# Mutating a nanobody against a Planctomycetota carrier domain-containing protein

Target, a carrier domain-containing protein from Planctomycetota (possibly a single domain of it): MDRTELSQMLLELVEDETGDKFSEISDDTDLRTGLRLDSLDMVSLILKIETRLSIKIESDELNGVTTVGRMLDLLQAKLDSCADRKAA

Starting nanobody, numbered sequentially along the chain: EVQLVESGGGLVKPGGSLRLSCAASGFVFSLSVMAWFRQAPGKEREFVSAISEAEYTRYADSVKGRFTISRDNAKNSLYLQMNSLRAEDTAVYYCAAQGEKRHSGTVAYWGQGTLVTVSS

Nothing here is measured in an experiment; structures and binding effects alike are computational predictions.

## Trial 1: Ile51Pro/Glu53Val

Engineered into the starting nanobody, Ile51Pro/Glu53Val is predicted to loosen binding sharply. In CDR2, Ile51 only grazes target Leu47, and Glu53 target Lys48. The variant cannot be placed reliably, so its contacts are unknown. Proline may distort the backbone leading into the loop. The starting sequence remains the working design.

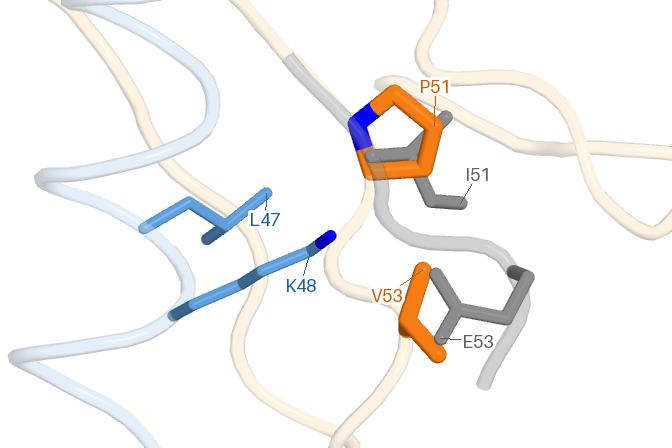
Ile51Pro/Glu53Val laid onto the earlier pose near target Leu47 and Lys48, with old side chains gray, new ones orange and target residues blue. Dashes in these pictures mark polar contacts in a single prediction; the text counts only contacts that most of the models share.

## Trial 2: Gln98Lys/Ser104Gly/Ala108Asn

Carrying Gln98Lys/Ser104Gly/Ala108Asn, the modelled complex appears more stable. In CDR3, Gln98 hydrogen-bonds to target Glu17, Asp41 and Ser44, whereas Lys98 forms salt bridges with both acids. Asn108 keeps alanine's packing against target Leu40 and adds hydrogen bonds to Asp38 and Asp41, while position 104 stays peripheral. Offering more donors to this acidic patch plausibly helps. All three mutations enter the working design.

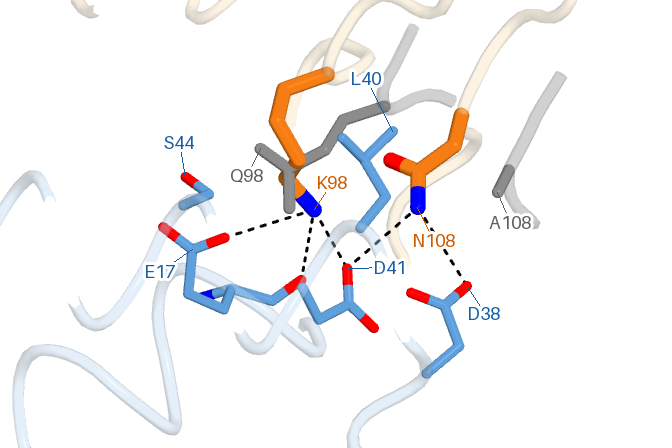
Gln98Lys and Ala108Asn with target Glu17, Asp38, Leu40, Asp41 and Ser44.

## Trial 3: Thr57Glu/Thr106Ser

Checked in silico, Thr57Glu/Thr106Ser looks like a wash. Binder position 57 bonds to target Lys56 through its backbone, which either residue can supply. Ser106 gains hydrogen bonds to the backbone of target Glu17 and Thr18, but binder Arg58 now sits near the similarly charged target Lys56, perhaps offsetting them. Neither mutation is kept.

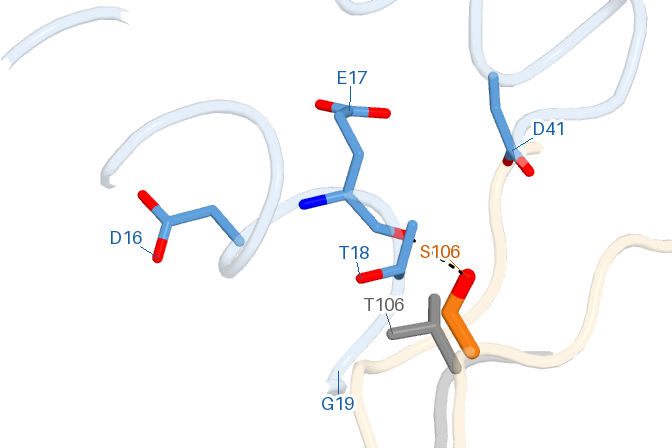
Thr106Ser beside the target stretch from Asp16 to Gly19.

## Trial 4: Ile51Glu/Thr57Glu/Ala96Thr

The Ile51Glu/Thr57Glu/Ala96Thr change seems to hurt predicted binding, and is dropped. The contacts do not explain why. Like the residues they replace, Glu51 brushes target Leu47, Glu57 makes a backbone bond to target Lys56, and Thr96 rests against target Leu40.

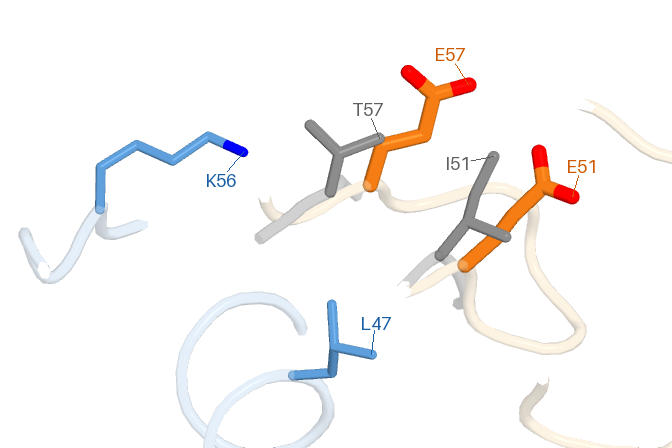
Ile51Glu and Thr57Glu near target Leu47 and Lys56.

## Trial 5: Lys101Arg/Thr106Ser

In this model, Lys101Arg/Thr106Ser leaves the nanobody no better or worse at binding. Lys101's salt bridge to target Asp16 disappears, and arginine finds no lasting partner. Ser106 meanwhile gains a backbone hydrogen bond to that same aspartate, so the effects may cancel. The working design stands.

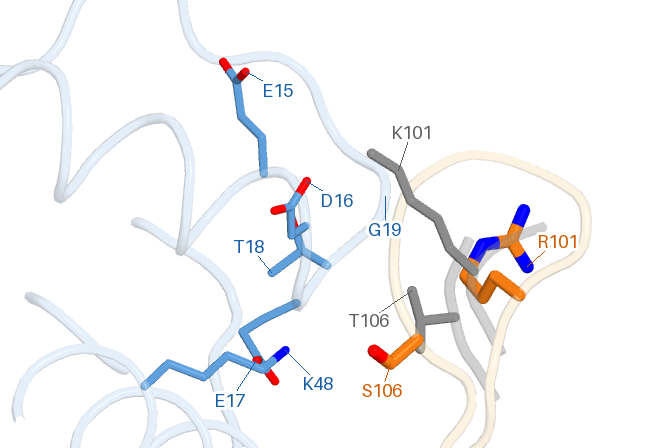
Lys101Arg and Thr106Ser with target Asp16, Glu17 and their neighbours.

## Trial 6: Lys98Arg/Thr106Ser

Built into the working design, Lys98Arg/Thr106Ser is predicted to loosen binding. Arg98 retains the salt bridges to target Glu17 and Asp41, but binder Ala96 loses its packing on target Leu40, and binder Lys101 its bridge to target Asp16. Since Thr106Ser appears in two neutral trials, the bulkier arginine is the likelier cause. Both are discarded.

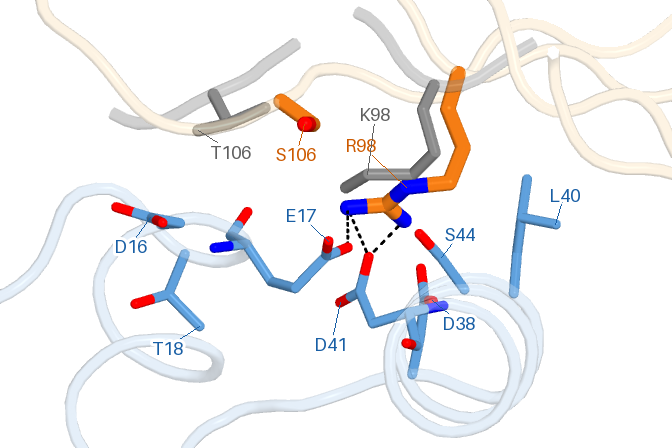
Lys98Arg and Thr106Ser with target Asp16, Glu17, Leu40 and Asp41.

## Trial 7: Ala54Tyr/Tyr56Arg

With Ala54Tyr/Tyr56Arg, the computed complex appears more stable. Where Tyr56 simply leans on target Thr51, Arg56 lies against target Leu47 and Glu50 and hydrogen-bonds to Thr51 and the Ile55 backbone. A long side chain tipped with donors seems well matched to this partly greasy, partly polar helix end. Binder position 54 has no steady contact before or after, but both mutations carry forward.

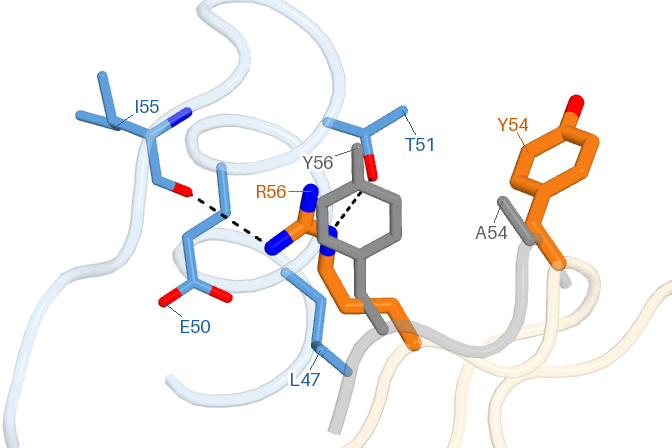
Ala54Tyr and Tyr56Arg with target Leu47, Glu50, Thr51 and Ile55.

## Trial 8: Ala96Met/Thr106Arg/Asn108Val

Evaluated computationally, Ala96Met/Thr106Arg/Asn108Val looks like a major downgrade. Met96 packs against target Leu40, and Arg106 bridges to target Asp16 and Glu17, though it also approaches the target's positive Lys48. Val108 cannot make asparagine's hydrogen bonds to target Asp38 and Asp41. That loss, or crowding by the larger residues, may outweigh the new salt bridges. None is kept.

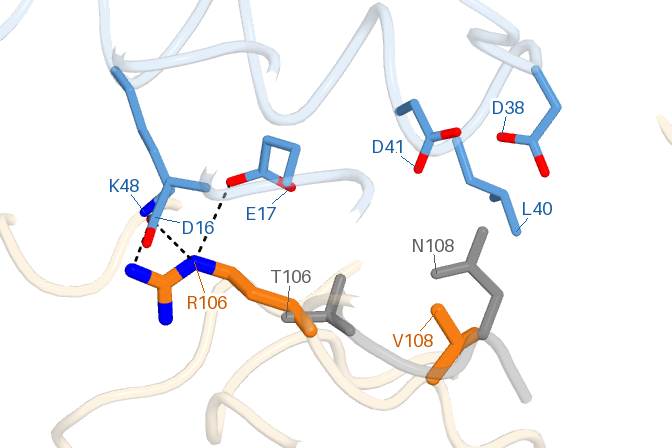
Thr106Arg and Asn108Val with target Asp16, Glu17, Asp38, Asp41 and Lys48.

## Trial 9: Arg56Met/Gly104His/Asn108Tyr

The Arg56Met/Gly104His/Asn108Tyr change seems to hurt modelled binding badly. Met56 still touches target Glu50 but gives up the hydrogen bonds to Thr51 and Ile55. Tyr108 bonds to target Asp41 but not Asp38, and His104 only skims target Gly19. Losing polar contacts in two loops is a plausible cause, and the set is dropped.

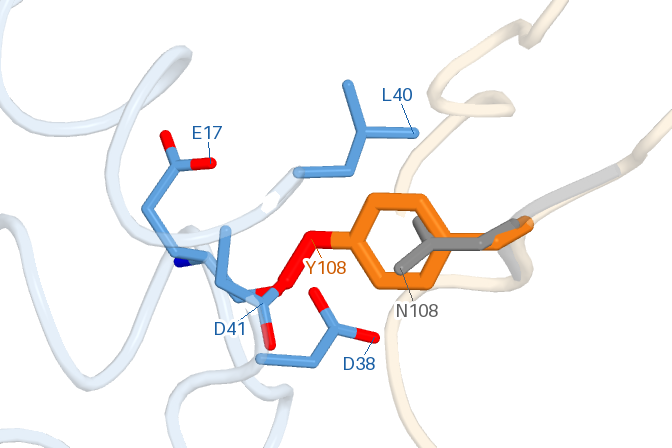
Asn108Tyr with target Glu17, Asp38, Leu40 and Asp41.

## Trial 10: Lys98Asn/Lys101Arg/Thr106Ala

In this model, Lys98Asn/Lys101Arg/Thr106Ala leaves the nanobody far worse at binding. The two lysines supply salt bridges to target Asp16, Glu17 and Asp41, while Thr106 makes only glancing contact. No trustworthy pose emerges for the variant, so the loss cannot be traced to any one mutation. The working design is unchanged.

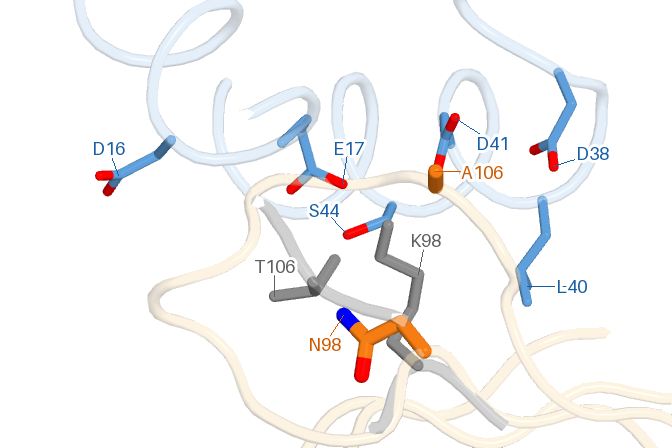
Lys98Asn and Thr106Ala laid onto the earlier pose near target Asp16, Glu17 and Asp41.

## Trial 11: Thr57Val/Lys98Arg

Introduced into the working design, Thr57Val/Lys98Arg is predicted to weaken binding greatly, and is set aside. Val57 preserves the backbone bond to target Lys56. Arg98 keeps both salt bridges and even adds hydrogen bonds to target Ser44 and the Glu17 backbone. These contacts offer no explanation, although arginine at 98 again accompanies a loss.

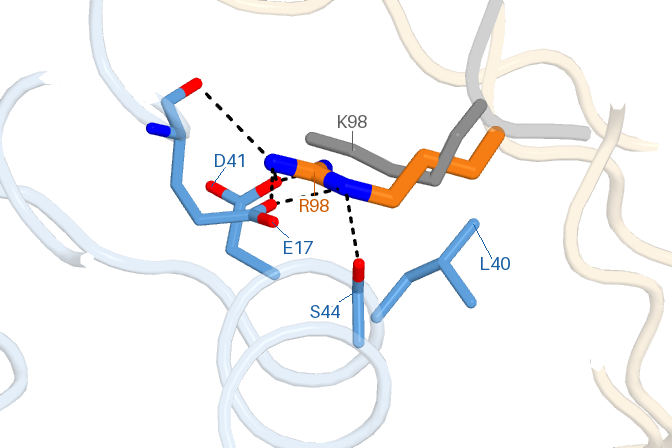
Lys98Arg with target Glu17, Leu40, Asp41 and Ser44.

## Trial 12: Ala97Tyr/Lys98Arg/Gly105Tyr

Carrying Ala97Tyr/Lys98Arg/Gly105Tyr, the modelled complex appears much less stable. Arg98 bridges to target Glu17 but no longer to Asp41, and the tyrosines, like the small residues they replace, hardly reach the target. So much extra bulk may reshape CDR3 without adding useful packing. None carries forward.

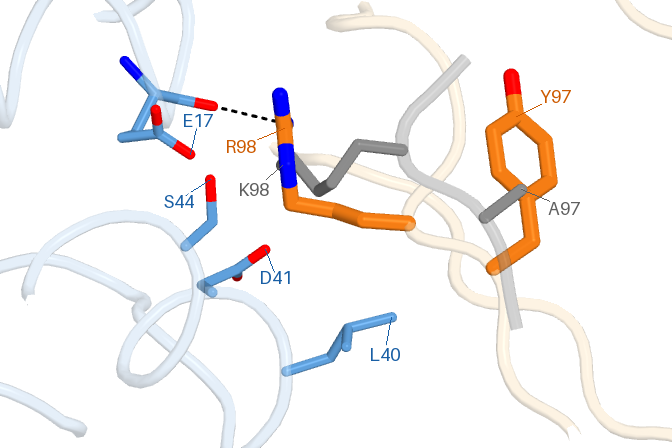
Ala97Tyr and Lys98Arg with target Glu17, Leu40, Asp41 and Ser44.

## Trial 13: Arg58Ser/Tyr59Pro/Lys101Tyr

Checked in silico, Arg58Ser/Tyr59Pro/Lys101Tyr looks like a downgrade. Ser58 loses arginine's salt bridge to target Glu50 and its hydrogen bond to the Ile57 backbone. Pro59, which has no amide hydrogen, loses the backbone bond to target Ser59, and Tyr101 gives up the bridge to target Asp16. Any of these could contribute, and all three are dropped.

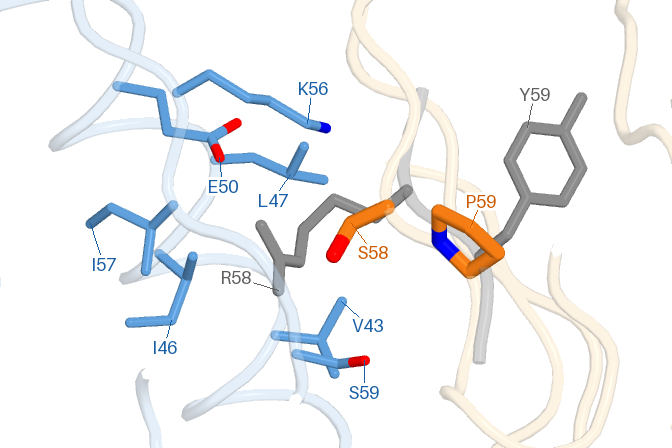
Arg58Ser and Tyr59Pro with target Leu47, Glu50, Ile57 and Ser59.

## Trial 14: Ser52Asp/Lys98Asn

The Ser52Asp/Lys98Asn change seems to hurt predicted binding. Ser52 sits against target Leu47, whereas Asp52 scarcely meets it, perhaps because a charge is poorly suited to that hydrophobic surface. Asn98 trades the salt bridges to target Glu17 and Asp41 for hydrogen bonds. The pair is not kept.

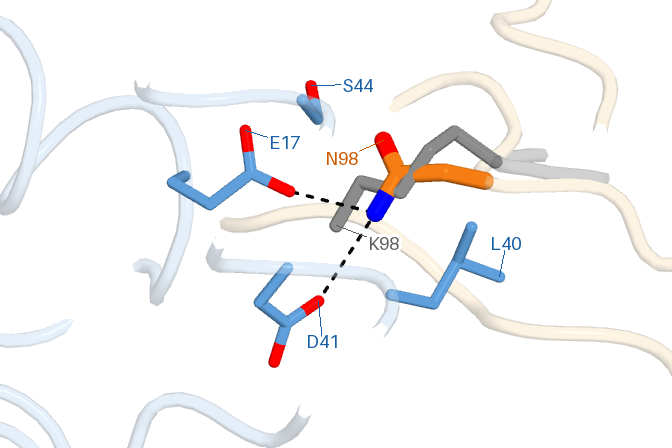
Lys98Asn with target Glu17, Leu40, Asp41 and Ser44.

## Trial 15: Glu55Leu/Arg58Leu/Lys98Asn

In this model, Glu55Leu/Arg58Leu/Lys98Asn leaves the nanobody better at binding. Leu58 packs against target Ser59, giving up arginine's bonds to target Glu50 and Ile57 but also removing a positive charge from beside target Lys56. Asn98 hydrogen-bonds to target Glu17, Asp41 and Ser44, and binder position 55 remains without a steady partner.

Relief of charge repulsion may contribute, though Ser58 also removes that charge in a losing trial. Asn98 has been in two losing sets, so the combination seems to matter. All three join the working design.

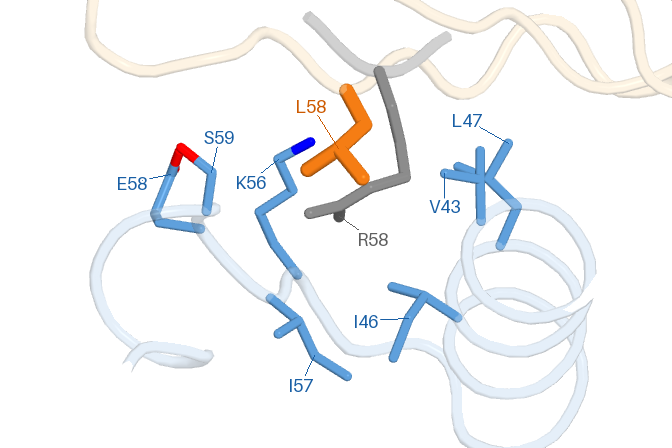
Arg58Leu with target Ile46, Leu47, Lys56, Ile57 and Ser59.

## Trial 16: Leu31Thr/Lys101Arg

Engineered into the working design, Leu31Thr/Lys101Arg is predicted to tighten binding, and both mutations are kept. The contacts do not account for the gain. Position 31 in CDR1 has no persistent contact either way, and Arg101 loses lysine's salt bridge to target Asp16 without replacing it.

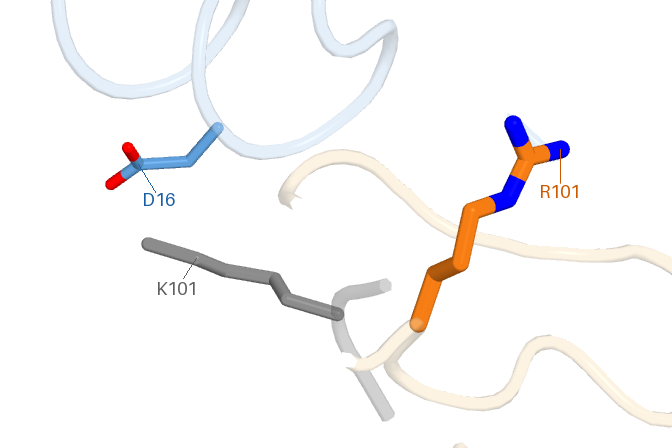
Lys101Arg near target Asp16.

## Trial 17: Ser32Ala/Leu55Gly

With Ser32Ala/Leu55Gly, the computed complex appears far less stable. Neither position steadily touches the target, yet nearby residues let go: binder Tyr54 loses the packing it now has on target Thr51, and binder Arg56 its packing on target Glu50 and its bond to the Ile55 backbone. Glycine may make CDR2 too flexible to hold them in place. Both mutations are discarded.

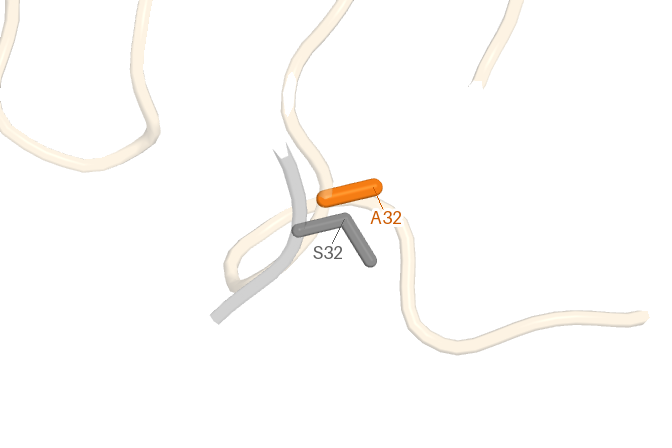
Ser32Ala, with no target residue close enough to draw.

## Trial 18: Val33Asn/Tyr59Thr/Ala97Leu

Assessed computationally, Val33Asn/Tyr59Thr/Ala97Leu looks like a steep downgrade. Val33 packs against target Ser44, which Asn33 only brushes. Thr59 keeps the backbone bond to target Ser59, and position 97 still just grazes target Leu40. Binder Arg56 also loses a salt bridge it now makes with target Glu50, suggesting a wider shift in fit. The working design stands.

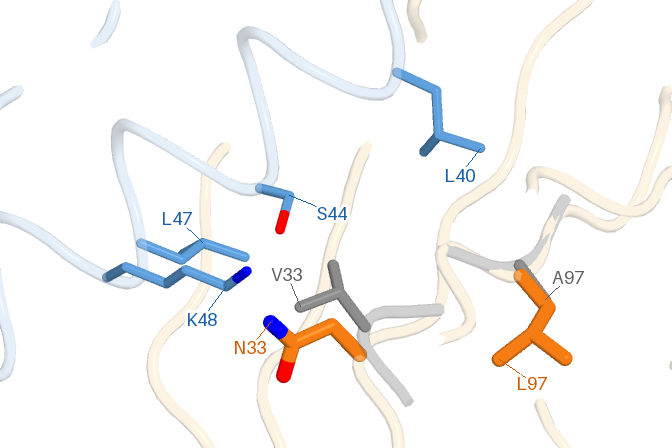
Val33Asn and Ala97Leu with target Leu40, Ser44, Leu47 and Lys48.

## Trial 19: Ser52Thr/Tyr59Lys

The Ser52Thr/Tyr59Lys change seems to hurt modelled binding. Both positions keep their contacts, with target Leu47 and Ser59 respectively. However, binder Tyr54 and Arg56 stop packing against target Thr51, and binder Leu58 moves from target Ser59 to Ile46 and Leu47. CDR2 may be settling into a less favorable position. Neither mutation is kept.

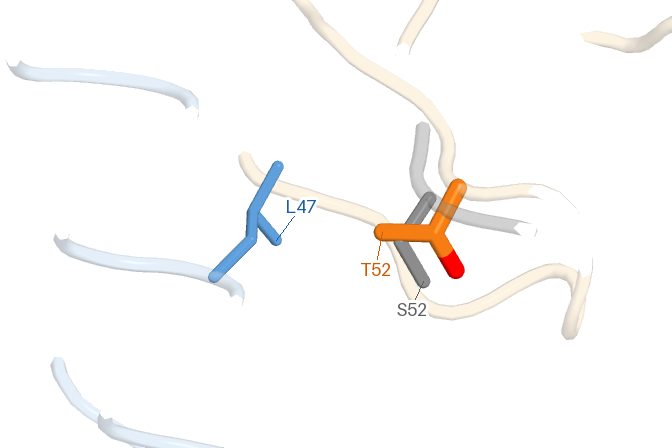
Ser52Thr beside target Leu47.

## The final design

The best design overall is the working design from trial 16: EVQLVESGGGLVKPGGSLRLSCAASGFVFSTSVMAWFRQAPGKEREFVSAISEYLRTLYADSVKGRFTISRDNAKNSLYLQMNSLRAEDTAVYYCAANGERRHGGTVNYWGQGTLVTVSS

It carries Leu31Thr/Ala54Tyr/Glu55Leu/Tyr56Arg/Arg58Leu/Gln98Asn/Lys101Arg/Ser104Gly/Ala108Asn. Its interface is confidently modelled, and it is predicted to bind far better than the starting nanobody.

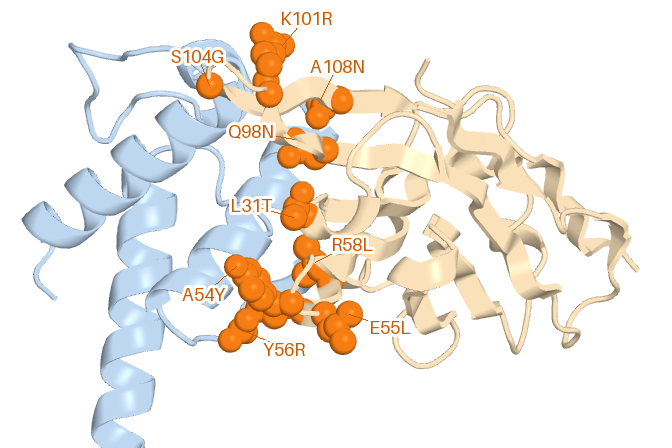
The final complex, with the target pale blue, the binder pale orange and side chains that differ from the start as orange spheres.

## What this target wants from a binder

The predictions favor hydrogen-bond donors facing the target's acidic Glu17, Asp38 and Asp41. In CDR3, that means asparagine at 108 and, depending on the accompanying mutations, lysine or asparagine at 98. Binder Gly105 and Thr106 add backbone bonds to target Asp16 and Glu17. Nonpolar packing completes this region: binder Phe37, Ala96 and Trp110 meet target Leu40, binder Phe47 meets target Val43, and binder Val33 meets target Ser44.

In CDR2, the predictions favor a small serine at 52 against target Leu47, and arginine at 56 reaching target Glu50, Thr51 and the Ile55 backbone, with binder Tyr54 alongside. Positions 57 and 59 hold target Lys56 and Ser59 through backbone bonds, and an uncharged leucine serves at 58. Framework Lys64 adds a salt bridge to target Glu58.

The predictions disfavor variants with arginine at 98, valine or tyrosine at 108, proline at 51 or 59, glycine at 55, or larger residues at 52, 96 or 97. Every trial changes several residues, so these preferences are inferred from combinations. Extra salt bridges alone are a poor guide, since predicted binding can fall as they are added and rise as they are removed.